# Editing a nanobody against a LuxR-type helix-turn-helix protein

The target is an HTH luxR-type domain-containing protein from a Phycisphaerae bacterium, and the sequence used here may be just one domain of it.

Target sequence: MDQSMPMFTDREWDGLAGSIPLSARQFDISRCLFRGLGDKQIAQELGISMSTVRTHMSRLFDKAGTQDRVGYILFLTNHFLDECRKQGCPHRQ

Starting nanobody: EVQLVESGGGLVQAGGSLRLSCVASGITISLHHLAWYRQPPGNERDWVATITRERIGAADSVKGRFTVSRDNAKNTLYLQMNSLEPEDTATYYCWDFNSKIWGQGTLVTVSS

Folding the sequences together gives this model.
Amino acid sequence: MDQSMPMFTDREWDGLAGSIPLSARQFDISRCLFRGLGDKQIAQELGISMSTVRTHMSRLFDKAGTQDRVGYILFLTNHFLDECRKQGCPHRQ
Amino acid sequence: EVQLVESGGGLVQAGGSLRLSCVASGITISLHHLAWYRQPPGNERDWVATITRERIGAADSVKGRFTVSRDNAKNTLYLQMNSLEPEDTATYYCWDFNSKIWGQGTLVTVSS
Repeated sequence: MDQSMPMFTDREWDGLAGSIPLSARQFDISRCLFRGLGDKQIAQELGISMSTVRTHMSRLFDKAGTQDRVGYILFLTNHFLDECRKQGCPHRQ
Repeated sequence: EVQLVESGGGLVQAGGSLRLSCVASGITISLHHLAWYRQPPGNERDWVATITRERIGAADSVKGRFTVSRDNAKNTLYLQMNSLEPEDTATYYCWDFNSKIWGQGTLVTVSS
């Protein structure tokens, strides 16, 4: 069991999925990226090949208009923070 | 207030071309991550193409046929659609990832 504090809770991930037009698989990849997983670990987690992971990542970055993993993480985090600023961040549990 | 207004949709025969426009207000499009999505009848919205300062990306299904561009002076995003196929029939929306606003959509119908 991972005991570290995750970046987003499951409820927060559901909110992101409802507000950002990414595919379900792209959110699966995003969850892995936010856990700090590398390509091999993502492949194991999702039951797919490393080459398939790299293809999904490339398409994800193309859709988001970001250069790399770091740019994408910042992009998605900024979406979350923008929602917090609009609705207030006291929704943390 | 942010608004995105699409135009340029219509009926076109397979093999034809259309250019869609998305006029933005309340934002500076050169600073935003902007995208085109489309919703075929009875289906979910699918990503078409994204343009940012750093990158242009497009879905595999439209690469080589569709080109996204922008005119910063007119604050307008474009989608040039060539070699249209009946499968391209959809309502096309522009989307701003930064402001999280959809346009109202413009219908493109491609007849065989």

The site combines two loops with the helices around them. One target loop presents nonpolar Ile20 and Pro21. The other runs from Gly65 to Gln67, following a helix that carries Arg59, Asp62 and Lys63. Further along, the target offers Phe75 and His79, then the charged Asp82, Glu83 and Lys86. Numbering is sequential along each chain, not by an antibody scheme.

All structures and outcomes here are computed, so any statement about binding is a prediction from a modelled interface, not a measurement.

At the start, the nanobody's CDR2 lies along the Gly65 loop, while its CDR3 reaches from the target's Pro21 to Glu83. Each step edits the template, meaning the best nanobody so far, and is compared with it.

## Methionine in place of Arg55

Arg55, in the nanobody's CDR2, forms a salt bridge with the target's Asp62, rests on Gly65 and hydrogen bonds to the backbone of Thr66 and Gln67. What happens with uncharged methionine in its place?

The design ranks about the same, and the template stays. Met55 lies against the target's Gly65, Thr66 and Gln67 without those polar bonds. Packing by a long side chain may make up for their loss.

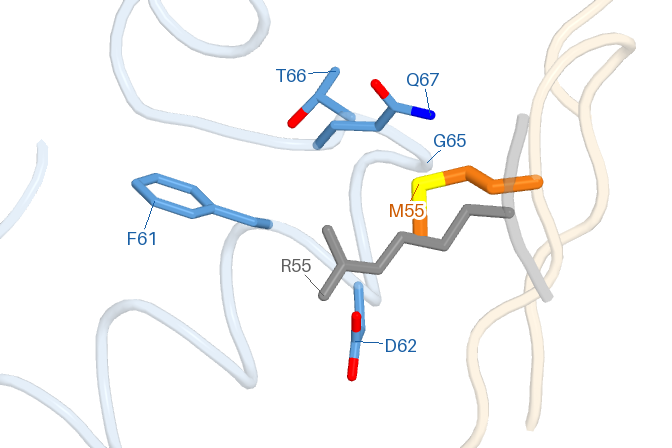
Methionine in place of Arg55 near Asp62 and Gly65 to Gln67, with the old side chain gray, the new one orange and the target's residues blue. Only one of the repeated predictions is pictured each time, with dashes for its possible hydrogen bonds; the discussion ignores those that don't recur across predictions.

## Proline in place of Thr50

Thr50, also in CDR2, touches the target's Lys63 and hydrogen bonds to its backbone. How does proline fare here?

It ranks far lower and is dropped. The nanobody has no reliable placement, so there are no new contacts to read. Proline lacks both a hydroxyl and a backbone NH, and it probably forfeits the hydrogen bond while straining the strand.

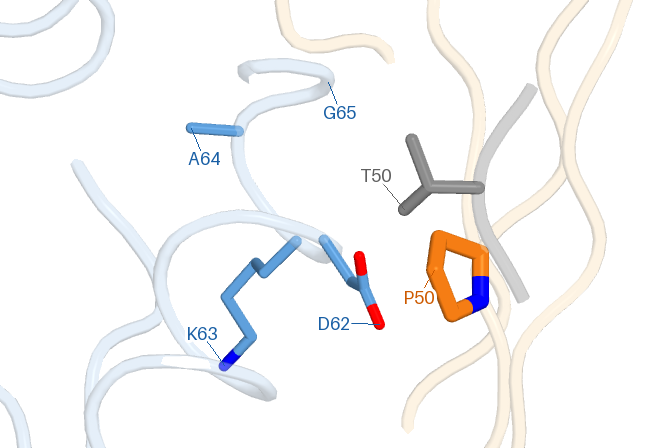
Proline in place of Thr50, beside the target's Asp62 to Gly65.

## Asparagine in place of Thr52, serine in place of Phe97

The nanobody's Thr52 sits on the target's Gly65 and bonds to its backbone. Phe97, in CDR3, nestles among the target's Ile20, Pro21, Lys63 and Phe75. What follows from putting asparagine at 52 and serine at 97?

The modelled interface deteriorates, the binding position becomes uncertain, and neither edit is kept. Losing a ring from nonpolar surroundings is a plausible cause, but this step cannot divide the blame.

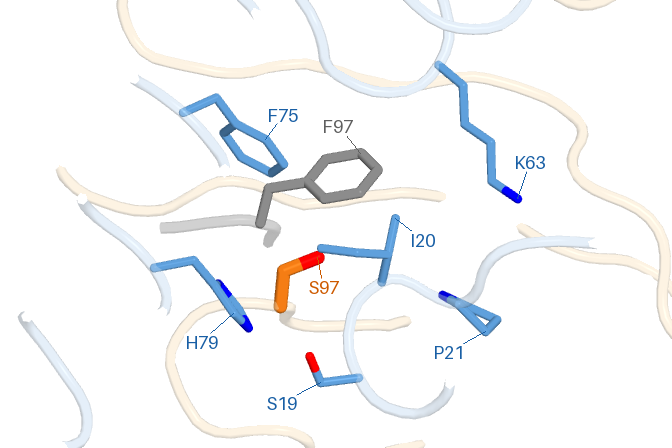
Serine in place of Phe97, with the target's Ile20, Pro21, Lys63 and Phe75.

## Histidine in place of Lys100

Lys100 of CDR3 lies against the target's His79 and forms a salt bridge with Glu83, although the like-charged Lys86 is close. Is histidine a better or a worse match for this mixed patch?

The design ranks much worse, with no dependable pose, and Lys100 stays. Histidine is shorter and mostly neutral, so it likely gives up the salt bridge, a loss that easing the repulsion would not repay.

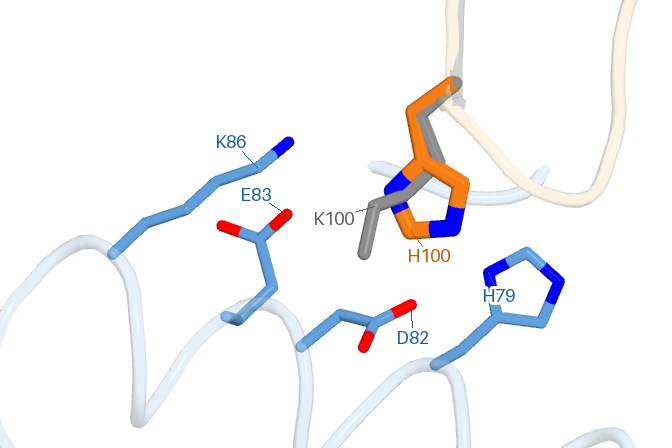
Histidine in place of Lys100, with the variant laid onto the earlier pose near the target's His79, Asp82, Glu83 and Lys86.

## Arginine in place of Asn98

Asn98, in CDR3, only grazes the target's Asp82. What does arginine do within reach of that acid?

It ranks far lower, the model settles on no convincing complex, and the edit is discarded. The contacts do not explain this. An opposite charge nearby is evidently no guarantee of a gain.

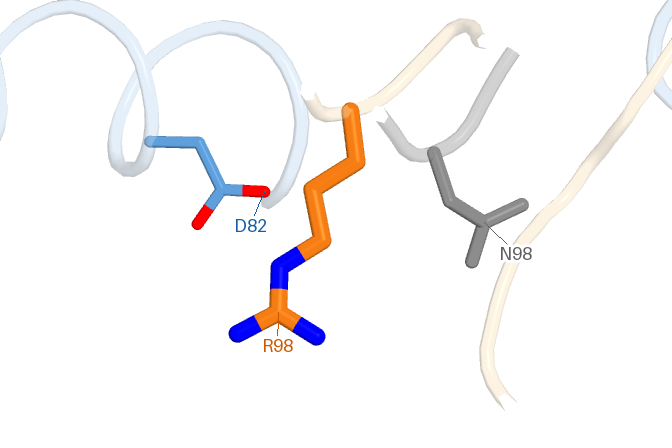
Arginine in place of Asn98, near the target's Asp82.

## Threonine in place of Trp95

Trp95 of CDR3 presses on the target's Pro21, as do the nanobody's framework residues Tyr37 and Trp102. With three rings on one proline, what does threonine at 95 change?

The design ranks lower and its placement is doubtful, so Trp95 remains. Aromatic faces stack well on proline, and threonine probably leaves a gap in this cluster.

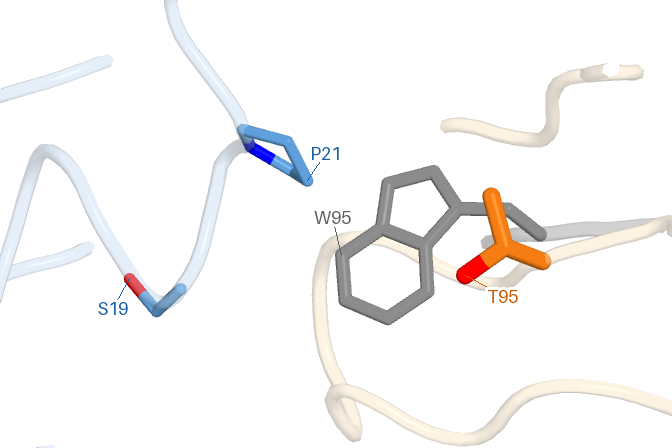
Threonine in place of Trp95, with the target's Ser19 and Pro21.

## Isoleucine in place of Phe97

The template still has Phe97 among the target's Ile20, Pro21, Lys63 and Phe75. How does isoleucine, also hydrophobic, compare?

The modelled interface deteriorates sharply, leaving no trustworthy pose, and the edit is set aside. Shape seems to matter, since a short, branched side chain cannot cover the same surface as a flat ring.

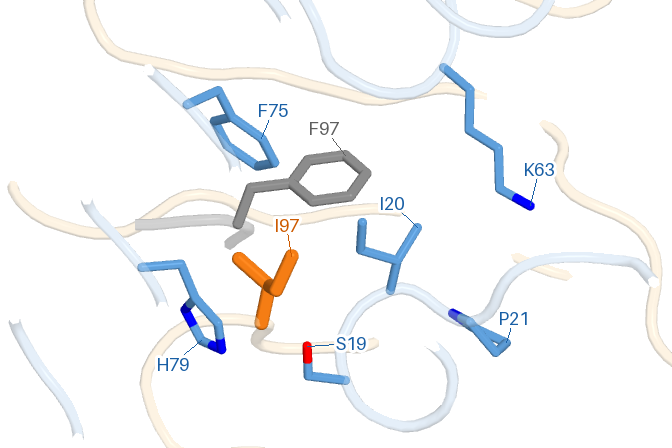
Isoleucine in place of Phe97, amid the target's Ile20, Pro21, Lys63 and Phe75.

## Threonine in place of His33, lysine in place of Arg55

His33, in CDR1, touches the target's Phe75 and bonds to the backbone of Ala64. The nanobody's Arg55 still pairs with the target's Asp62 and bonds to the Gly65 loop. Where do threonine at 33 and lysine at 55 take the design?

It ranks higher and becomes the template. Thr33 merely brushes the target's Ala64. Lys55 keeps the Asp62 salt bridge and the bond to the Thr66 backbone, and it lies against both residues and Gly65. Slimmer side chains may let the surfaces settle together, though neither edit can be credited alone.

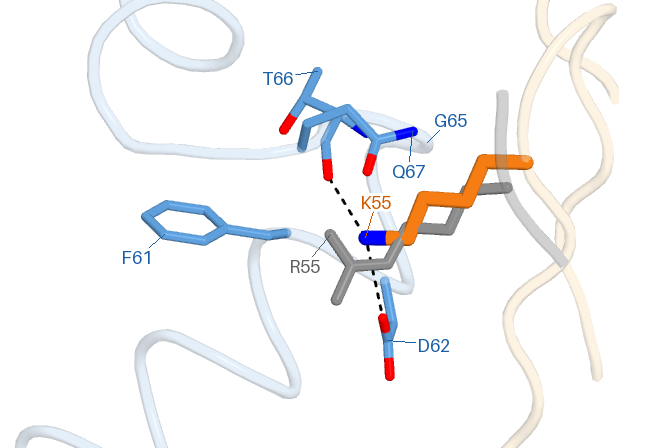
Lysine in place of Arg55, beside the target's Asp62, Gly65, Thr66 and Gln67.

## Tryptophan in place of Phe97

In this template, the nanobody's Phe97 contacts the target's Ile20, Pro21 and Phe75. What does the larger ring system of tryptophan do?

The modelled interface improves, and the edit is carried forward. Trp97 keeps those partners, adds the target's Leu22 and Lys63, and hydrogen bonds to the Lys63 backbone. The nanobody's Trp95 and Lys100 also come against the target's Ile20. The indole likely fills the space more fully, and its NH is a donor that phenylalanine lacks.

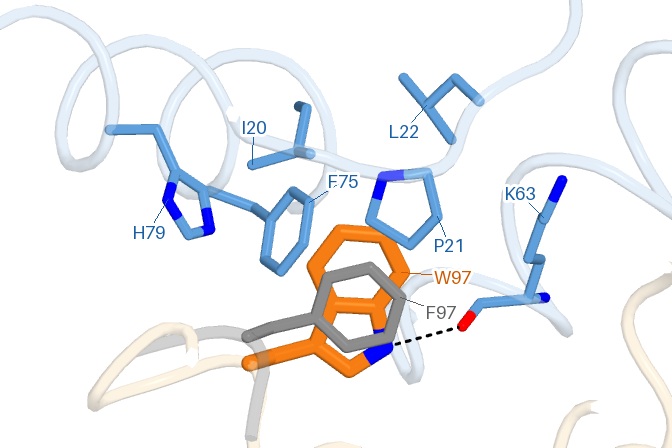
Tryptophan in place of Phe97, with the target's Ile20 to Leu22, Lys63 and Phe75.

## Methionine in place of Trp97

The nanobody's Trp97 now spans the target's Ile20 to Leu22, Lys63 and Phe75, with a bond to the Lys63 backbone. How does flexible methionine fare there?

It ranks far worse, without a credible pose, and Trp97 is retained. Together with the isoleucine result, this suggests that the position needs a broad aromatic face as well as nonpolar character.

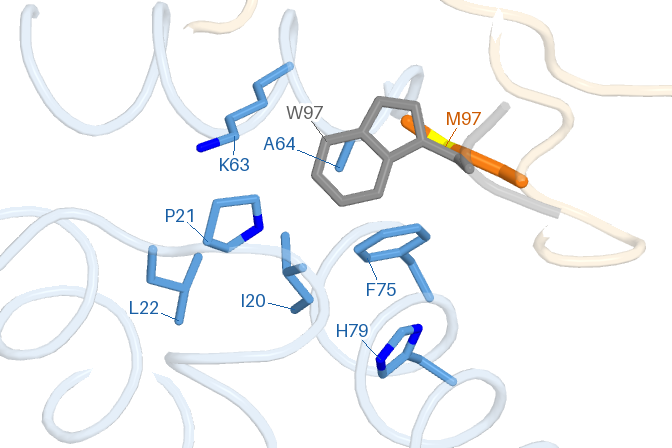
Methionine in place of Trp97, among the target's Ile20 to Leu22, Lys63 and Phe75.

## Serine in place of Thr52

The nanobody's Thr52 still rests on the target's Gly65, but in this template it makes no hydrogen bond there. Serine is one methyl group smaller, so does the swap matter?

The design ranks better and takes over as the template. Ser52 touches the target's Gly65 and bonds to its backbone, while the nanobody's Glu54 gains contact with Gln67, and its Lys55 with Thr66 and Gln67. Shedding the methyl probably lets CDR2 sit closer to the target loop.

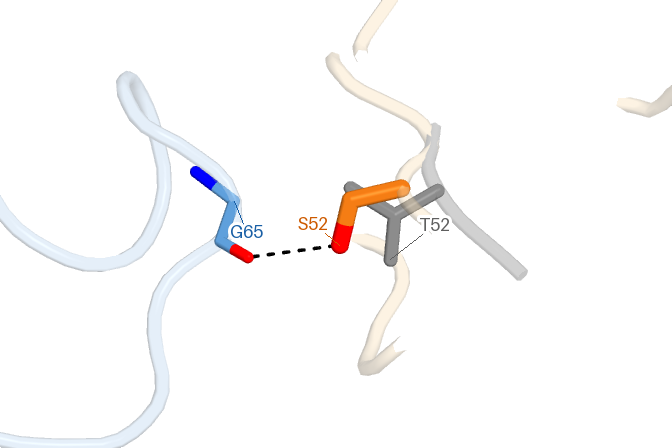
Serine in place of Thr52, against the target's Gly65.

## Aspartate in place of Gly57

Gly57, in CDR2, makes only glancing contact with the target's Asp62. What comes of putting aspartate there?

The design ranks much lower, and Gly57 stays. Asp57 presses against the target's Asp62, bringing two negative charges together. The nanobody's Lys55 loses its packing on Asp62, and its Tyr37 loses contact with the target's Lys63. Repulsion is the likely cause.

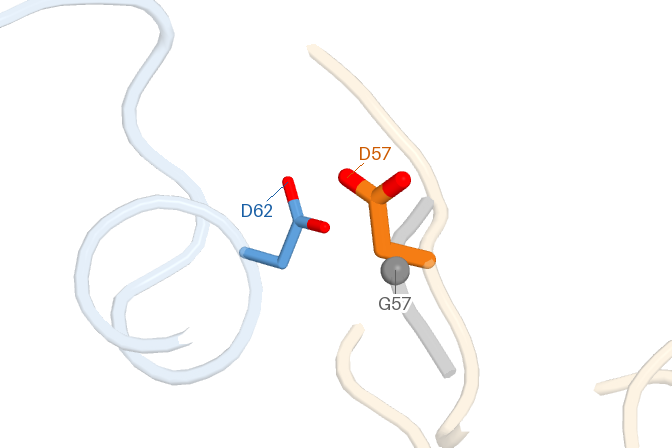
Aspartate in place of Gly57, next to the target's Asp62.

## Valine in place of Glu54, threonine in place of Ile56

In CDR2, Glu54 leans on the target's Gln67, and Ile56 has no lasting contact with the target. What is the effect of valine at 54 with threonine at 56?

The ranking is essentially unchanged, and so is the template. Val54 still meets the target's Gln67, though the nanobody's Lys55 no longer does, and Thr56 finds no steady partner. This edge appears tolerant, unless the two edits offset each other.

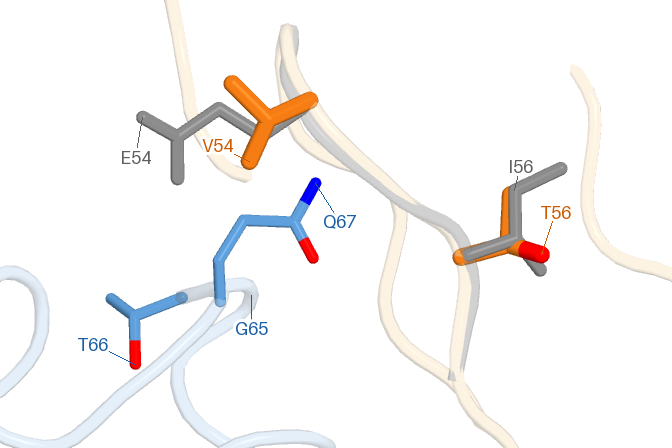
Valine in place of Glu54 and threonine in place of Ile56, near the target's Gly65 to Gln67.

## Serine in place of Gly57

The nanobody's Gly57 still just skims the target's Asp62. How does a small, neutral hydroxyl side chain do?

The design ranks about level, so the edit is not adopted. Ser57 touches the target's Asp62 and bonds to its backbone. That bond may only repay the cost of taking the hydroxyl out of water.

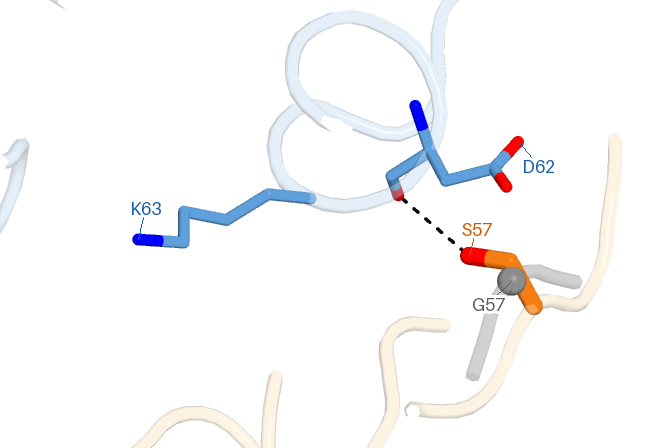
Serine in place of Gly57, with the target's Asp62 and Lys63.

## Alanine in place of Gly57

What about alanine in place of Gly57, adding only a methyl at that faint contact with the target's Asp62?

The modelled interface holds steady, and the template keeps glycine. Ala57 rests on the target's Asp62, while the nanobody's Tyr37 loses touch with the target's Lys63. Both small neutral side chains are tolerated, which points to charge as aspartate's problem, perhaps along with size.

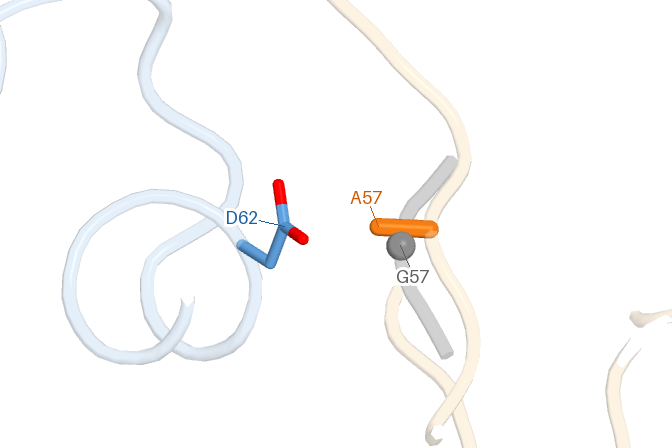
Alanine in place of Gly57, beside the target's Asp62.

## Aspartate in place of Ser52 and of Lys55

The nanobody's Ser52 bonds to the backbone of the target's Gly65. Its Lys55 runs along Gly65 to Gln67, bonds to the Thr66 backbone and pairs with Asp62. What happens with aspartate at both positions?

The design ranks far lower, and both edits are rejected. The nanobody adopts a different pose, in which Asp52 bonds to the target's Gln26 and forms a salt bridge with Lys63, while Asp55 only skirts Ser23, Arg25 and His56. Two acids near the target's Asp62 probably disfavor the earlier pose, though their separate effects are unknown.

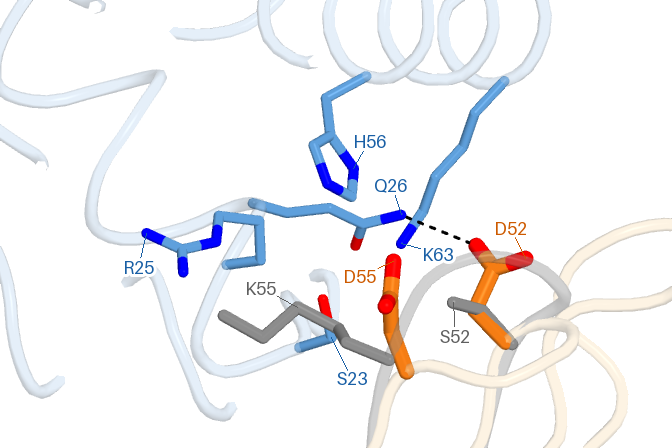
Aspartate in place of Ser52 and Lys55, with the old binder laid onto the new pose near the target's Ser23, Arg25, Gln26, His56 and Lys63.

## The resulting nanobody

The best design carries Thr33, Ser52, Lys55 and Trp97. It ranks far higher than the start, and its interface is predicted with confidence.

Final sequence: EVQLVESGGGLVQAGGSLRLSCVASGITISLHTLAWYRQPPGNERDWVATISREKIGAADSVKGRFTVSRDNAKNTLYLQMNSLEPEDTATYYCWDWNSKIWGQGTLVTVSS

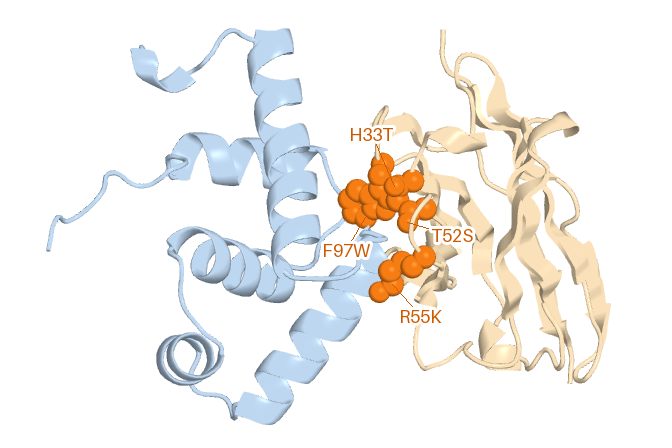
The whole final complex, with the target pale blue, the nanobody pale orange and side chains that differ from the start as orange spheres.

## What does this target want from a binder?

The predictions favor aromatic rings around the target's Ile20 and Pro21. Tryptophan does best of the residues tried at nanobody position 97, where it also reaches the target's Phe75 and Lys63 backbone. The nanobody's Trp95, Tyr37 and Trp102 complete the cover over Pro21.

Along the target's Asp62 to Gln67, they favor small hydroxyl side chains that bond to backbone, namely the nanobody's Thr50 and Ser52. Position 55 suits a long side chain, with lysine in the best design, and 57 suits a small neutral one. Lys100 is worth keeping for its modelled salt bridges to the target's Asp82 and Glu83. The framework's Trp47, against the target's Asp62 and Lys63, and its Asp60, paired with Arg59, also contribute contacts but are untested.

The predictions disfavor acids facing the target's Asp62, nonaromatic residues at nanobody position 97, threonine at 95, proline at 50, arginine at 98 and histidine at 100.